Substitutions in a minibinder against a Mesorhizobium DUF6916 protein

The target is a DUF6916 domain-containing protein from Mesorhizobium.

Target sequence: MASVSDFEQGQTFTIEVGGKQIPLELSAVKPIAASPRLGGGFSLLFRGPRDIALPQATYLFTGTGGTHEIFIVPVAADATGRLYEAVFN

Starting minibinder: SREEVREEMDEAIDEFLEEIKDQVSPGDLKFLKALFSEIADEIMEKQGDEVENSDEAAEEVVSKFKRRIRGLFRSFLMNAQ

Modelled complex:
């Protein structure tokens, strides 16, 4: 089970899609204080390359602390990249 | 107006929570309501002036918000283990 402490804003992860490694930067970690669960829930915002549109799906994120299976959903795109969100409770 | 857009987002939150209430626990509903409300707060902070000055922008904000909370719910379900 993923914990908010596994994620640090500014961290870069990679995922592999079709033999290509794609970098995703963790641009925001948002704890949700109203959660009644121990440790609380949180959301993550990832920024990926603008020229690659990732469909919503579960991907294996590899970072310095290991790997996580994370289901992400596309949210937006801007001049600096494409944004994806994930929610953990 | 800002007030109208925020009310539409709050209504959309309440409607969606009612739609999913039998799929999740009451604690999950409380968490999701807090999550969706914080996102609505952030949207109004960043786009409030635009929605105040443009009906087209207001419609787009509400439409995108409705899609976004459904996506967040999918992510919530898929990441729950």
């Amino acid at each position: 089970m993923a914990s908010v402490s596994d994620f640090e804003q500014g961290q870069t992860f990679t995922i592999e899609v079709g033999g290509k490694q794609i970098p995703l930067e963790l641009s925001a970690v948002k704890p949700i204080a109203a959660s009644p669960r121990l440790g609380g829930g949180f959301s993550l915002l990832f920024r990926g390359p603008r020229d690659i549109a990732l469909p919503q799906a579960t991907y294996l994120f590899t970072g310095t602390g290991g790997t996580h299976e994370i289901f992400i959903v596309p949210v937006a795109a801007d001049a600096t990249g494409r944004l994806y969100e994930a929610v953990f409770n | 107006s800002r007030e109208e857009v925020r009310e539409e987002m709050d209504e959309a939150i309440d409607e969606f929570l009612e739609e999913i209430k039998d799929q999740v626990s009451p604690g999950d509903l409380k968490f999701l309501k807090a999550l969706f409300s914080e996102i609505a707060d952030e949207i109004m902070e960043k786009q409030g002036d635009e929605v105040e000055n443009s009906d087209e922008a207001a419609e787009e904000v509400v439409s995108k918000f409705k899609r976004r909370i459904r996506g967040l719910f999918r992510s919530f379900l898929m990441n729950a283990q």

Every structure and every verdict on binding here comes from computation, not from experiment.

The first variant, S37N+R74Q+F76A, ranks higher than the start and becomes the running best. Binder Q74 keeps arginine's hydrogen bond to target Q56 and adds contact with target F71. Nearby on helix 3, A76 still meets target V87 but no longer reaches target N89, while position 37 makes no lasting contact in either form. The gain cannot be assigned to any one substitution.

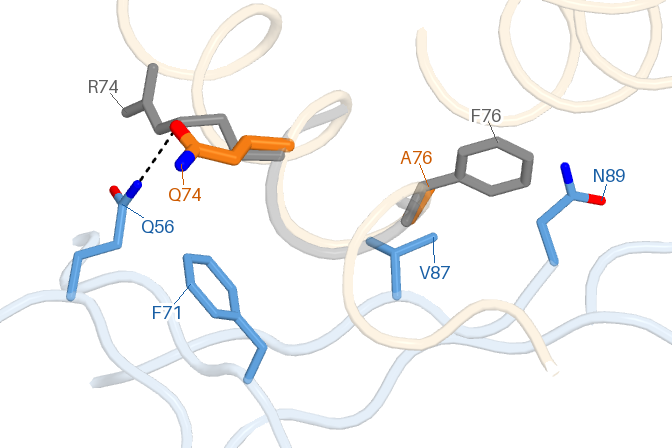
R74Q and F76A beside target Q56, F71, V87 and N89, with old side chains gray, new ones orange and target residues blue. Each close-up shows one of several predicted models, with close polar atoms joined by dashes; only those that persist from model to model count as bonds in the text.

With D28E+K30D+A76F, predicted affinity is far lower. The longer binder E28 loses the hydrogen bond to target N89, and binder residue 30 shifts from target A34 to P36. The restored phenylalanine reaches target N89 again, so regaining a contact does not ensure a better design.

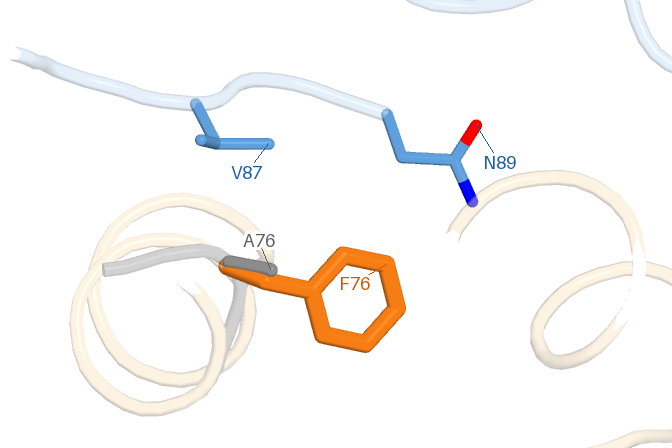
A76F with target V87 and N89.

E42K ranks lower than the running best. Binder E42, on helix 2, forms a salt bridge with target K30, whereas lysine puts one positive charge beside another. Trading attraction for repulsion is the likely cost.

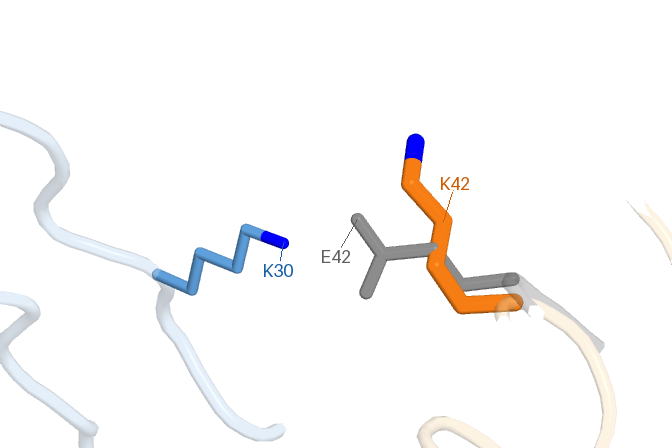
E42K next to target K30.

A34G lowers predicted affinity. The binder's alanine only grazes target I32, the glycine only grazes target A34, and binder K30 loses its contact with target A34. Glycine lacks a side chain and tends to destabilize helices, either of which could loosen this part of helix 2.

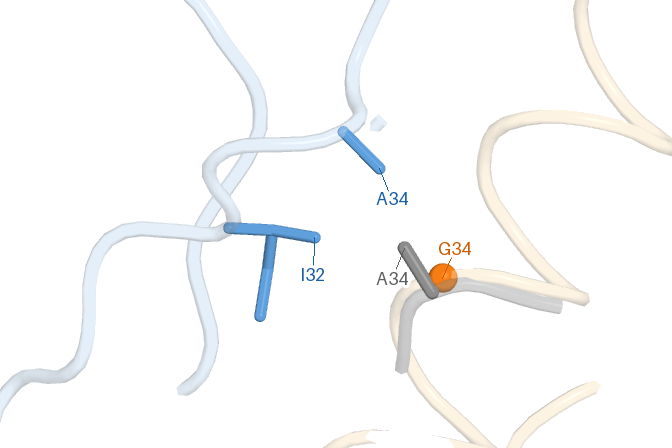
Binder A34G opposite target I32 and A34.

Q74N+S75Q ranks far lower, and the variant cannot be placed reliably on the target. In the running best, binder Q74 hydrogen-bonds to target Q56, and binder S75 to the backbone of target F71 and V87. Asparagine may be too short, or glutamine too large for a spot so near the target backbone, but there are no dependable new contacts to check this against.

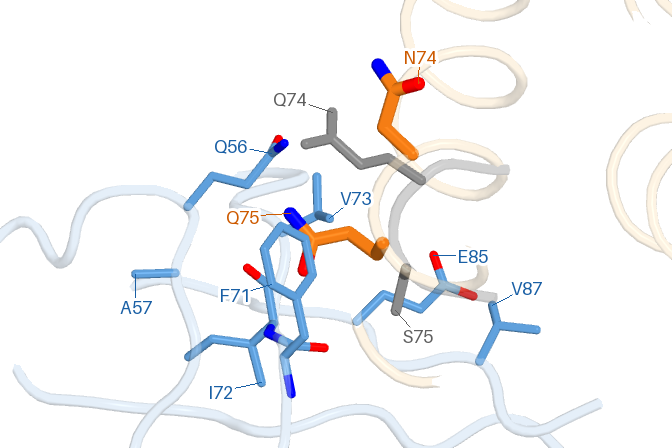
Q74N and S75Q, superimposed on the earlier design's pose, near target Q56, F71, V73 and V87.

E38D+E42Q+M78I leaves predicted affinity about the same, so the running best stays. The salt bridge to target K30 passes from binder position 42 to D38, while Q42 hydrogen-bonds to that lysine. Binder I78 lies against target F71 as methionine did. These look like even trades, although opposing effects could be cancelling.

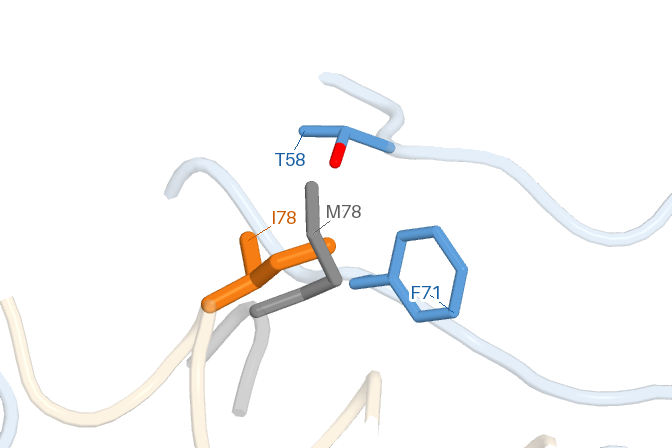
M78I with target T58 and F71.

A76M ranks about level with the running best and is not kept. Methionine retains the contact with target V87 and extends to target N89. A flexible side chain apparently fits here, but its extra reach brings no clear benefit.

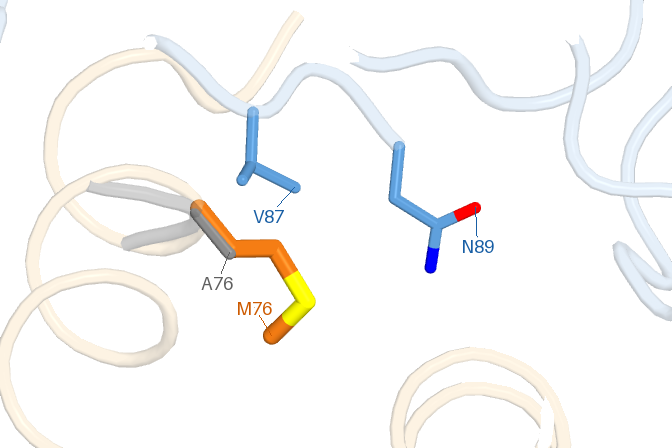
A76M beside target V87 and N89.

For F31L, predicted affinity is much lower. The ring of binder F31, on helix 2, nestles among target I32, A34, S35, G41, V87 and N89. Leucine reaches only I32, and binder K30 also parts from target A34. Both side chains are hydrophobic, which suggests that the ring's size and flat shape matter.

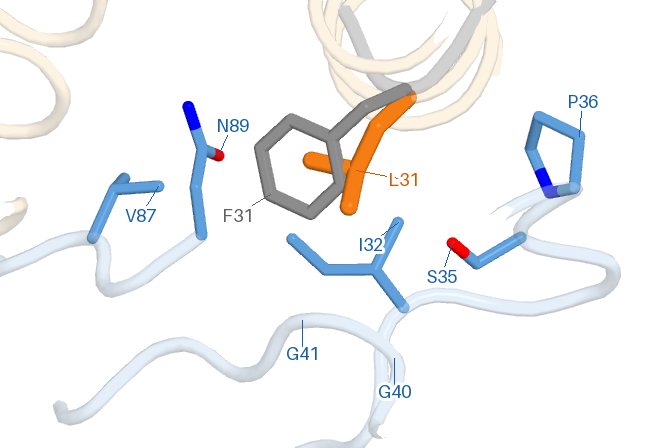
F31L among target I32, S35, G41, V87 and N89.

A76Y ranks far lower. Tyrosine keeps alanine's contact with target V87 and both touches and hydrogen-bonds to target N89, while binder S75 loses its packing against V87. These contacts hardly explain so large a drop. Since methionine is tolerated, a rigid ring may crowd a space to which a flexible chain can adapt.

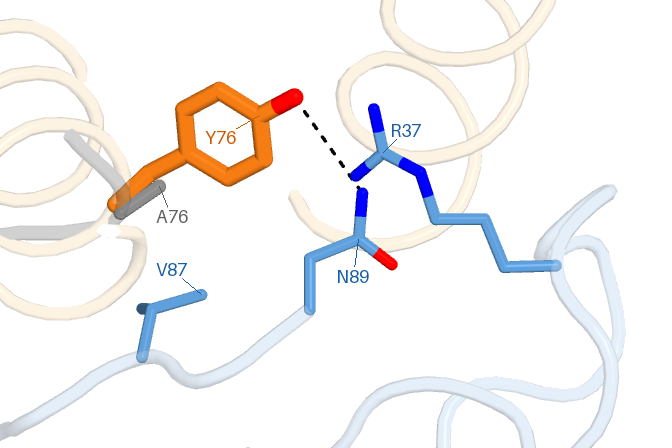
A76Y with target R37, V87 and N89.

F31E gives lower predicted affinity. Glutamate exchanges the ring's broad packing for contact with target G40 and hydrogen bonds to target N89 and the G41 backbone. Binder D28 and L32 now rest against N89, but D28 loses its hydrogen bond there. The new polar contacts seem not to repay the lost nonpolar surface.

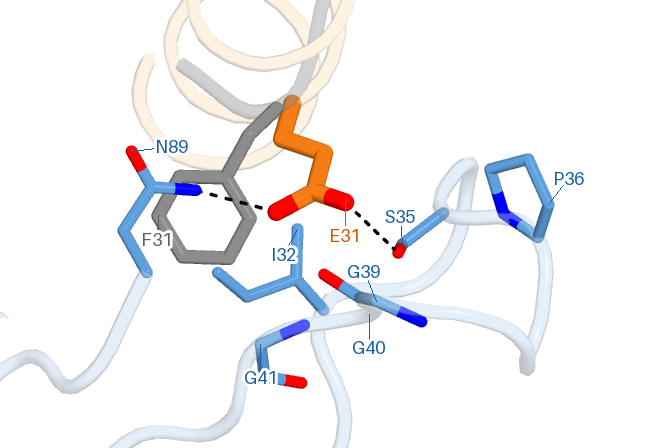
F31E near target I32, G40, G41 and N89.

K30H+S75A+Q81M falls far below the running best. Binder H30 keeps the contact with target A34 and adds a hydrogen bond to its backbone, and binder residue 81 remains peripheral. Binder A75 touches target F71 and V87 but has no hydroxyl to bond with their backbone. That loss is a plausible cause, though S75A is not tested alone.

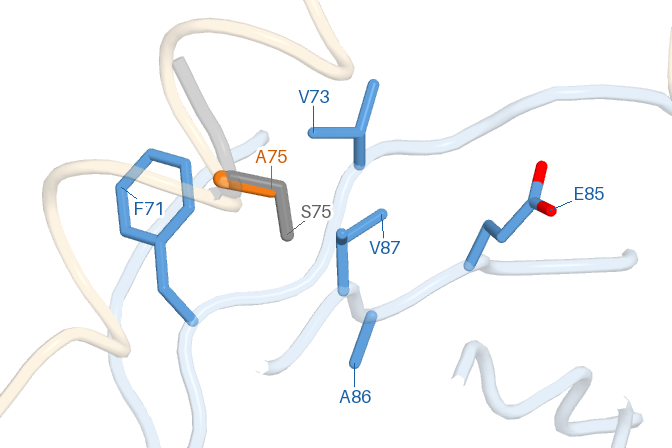
S75A facing target F71, V73, E85 and V87.

Predicted affinity is lower with M78Y. Tyrosine sits against target F71 just as methionine does. Elsewhere, binder D28 gains a salt bridge with target R37, while binder K30 leaves target A34. This mixed picture offers no clear explanation, though the position may suit an aliphatic chain better than a bulky, polar ring.

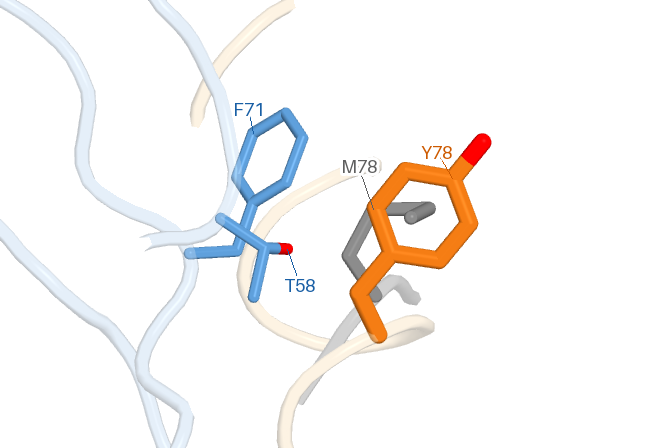
M78Y alongside target T58 and F71.

E4R+M44V ranks higher, and both substitutions join the running best. Neither binder position 4, on helix 1, nor 44, on helix 2, has a persistent target contact before or after. Binder S75 shifts its packing from target V87 to F71, but it does so in lower-ranking variants too. The contacts leave the gain unexplained, and an effect on the binder's own fold is one possibility.

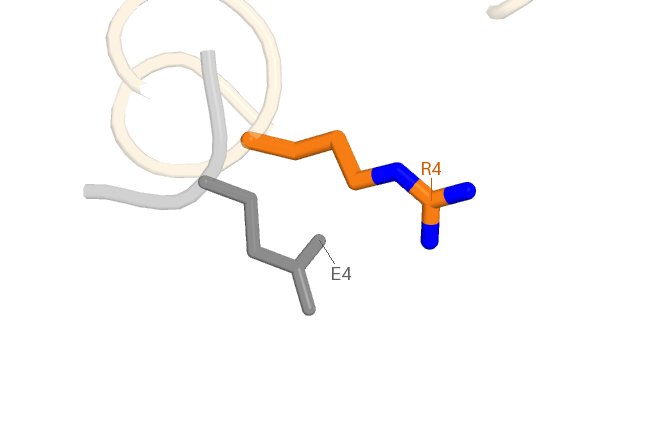
E4R on the binder, with no target residue near enough to show.

D28S+F31Y+L72F ranks far lower than this new running best. Binder S28 loses the hydrogen bond to target N89. Y31 makes its own bond to N89 but gives up target I32, G41 and V87. Binder F72 contacts target I32 in place of E85, and binder L35 loses target V87. The hydrophobic center appears unfavorably rearranged, with no single substitution clearly responsible.

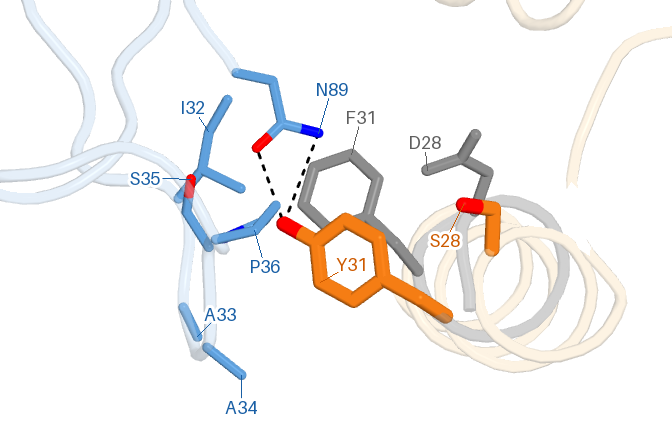
F31Y and D28S near target I32, A34, S35, P36 and N89, with the old binder superimposed on the new pose.

With D28Q+I39R+N79E, predicted affinity drops sharply. Binder Q28 loses the hydrogen bond to target N89. Binder R39 gains a salt bridge with target E85 and a hydrogen bond to target S43, but also approaches the positive target K30. Binder N79 bonds to the backbone of target F71 and V87, whereas E79 keeps only the F71 bond and also loses a backbone link to target R37. An amide can both donate and accept hydrogen bonds, so it probably matches these strands better than a carboxylate does, though all three substitutions may contribute.

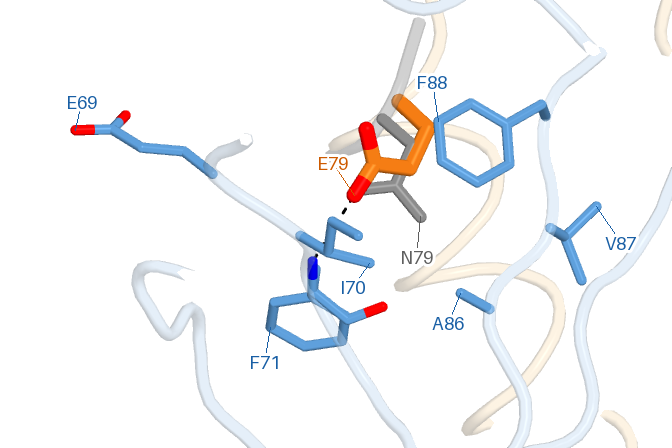
N79E with target F71, V87 and F88.

F31R+A76V ranks much lower, and no trustworthy bound arrangement emerges. A charged chain replaces the ring that lay against target I32 and V87, and a branched residue replaces the alanine beside V87. Given the other results at binder position 31, losing the ring is the likelier cause, but valine's share is unknown.

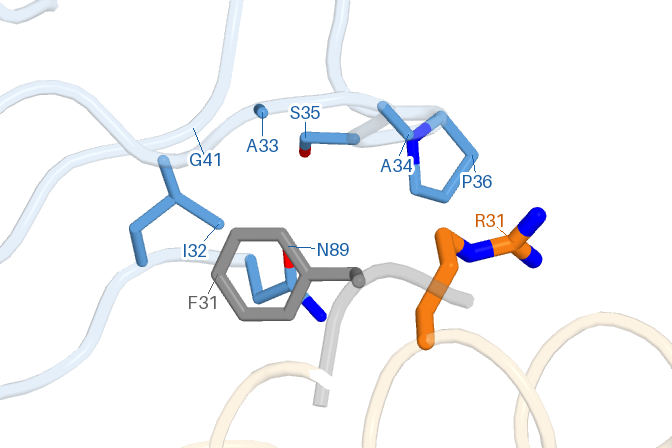
F31R near target I32, S35, G41 and N89.

Predicted affinity is higher with A34V, which is carried into the running best. Valine settles against target I32, which alanine only brushed, although binder F31 loses its contact with target G41. Glycine loses to alanine and valine beats it, suggesting that this position rewards enough nonpolar bulk to reach I32.

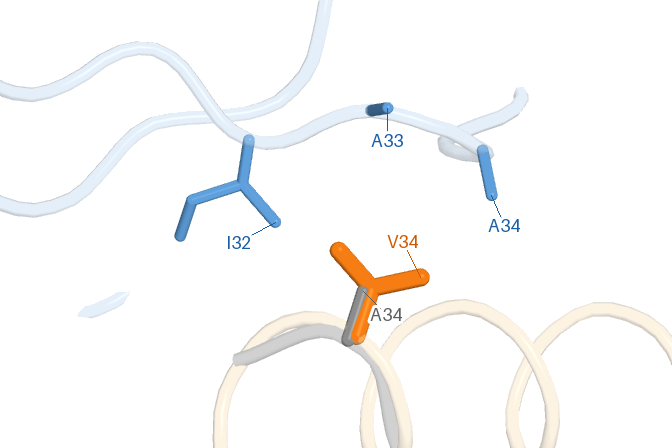
Binder A34V opposite target I32, A33 and A34.

F31E, now made on the running best that carries V34, ranks far lower. Glutamate again hydrogen-bonds to target N89 and the G41 backbone, but of the ring's packing partners it keeps only target I32. The links from binder D28 to target N89, binder K30 to target A34 and binder N79 to target R37 weaken or disappear. Once more, polar bonds appear a poor replacement for the ring.

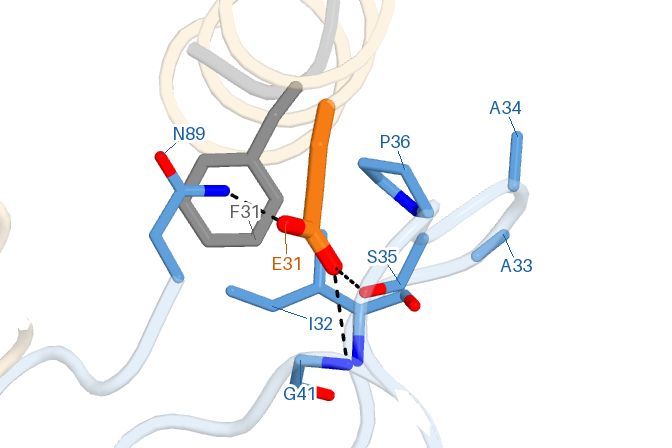
F31E among target I32, A34, S35, G41 and N89.

The best design overall carries E4R+A34V+S37N+M44V+R74Q+F76A. It ranks far higher than the start, and its interface is predicted with confidence.

Final minibinder: SRERVREEMDEAIDEFLEEIKDQVSPGDLKFLKVLFNEIADEIVEKQGDEVENSDEAAEEVVSKFKRRIRGLFQSALMNAQ

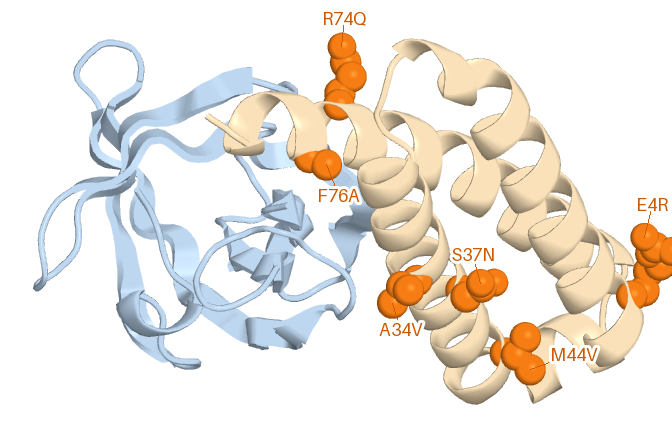
The whole final complex, with the target pale blue, the binder pale orange and side chains that differ from the start as orange spheres.

The predictions favor a binder that covers target I32, V87 and F71 with nonpolar side chains from helices 2 and 3. Phenylalanine at binder position 31 is the clearest preference, since every variant replacing it ranks lower. Valine at 34 improves the fit against target I32, and binder L35 and L72 complete the patch around target V87. Binder position 76 accepts alanine or methionine, and 78 suits methionine, or perhaps isoleucine, against target F71.

Around this center, the predictions favor small polar side chains, binder S75 and N79, that bond to the target backbone, along with binder Q74 for target Q56 and binder D28 for target N89. The evidence for these comes from combined substitutions. Target K30 calls for an acidic partner at binder position 42, or possibly 38, and binder R68 pairs with target E85, though it is never varied. The changes to avoid are losing the phenylalanine at 31, glycine at 34, a positive charge at 42, tyrosine at 76 or 78, and probably anything that breaks the bonds from 75 and 79 to the target backbone.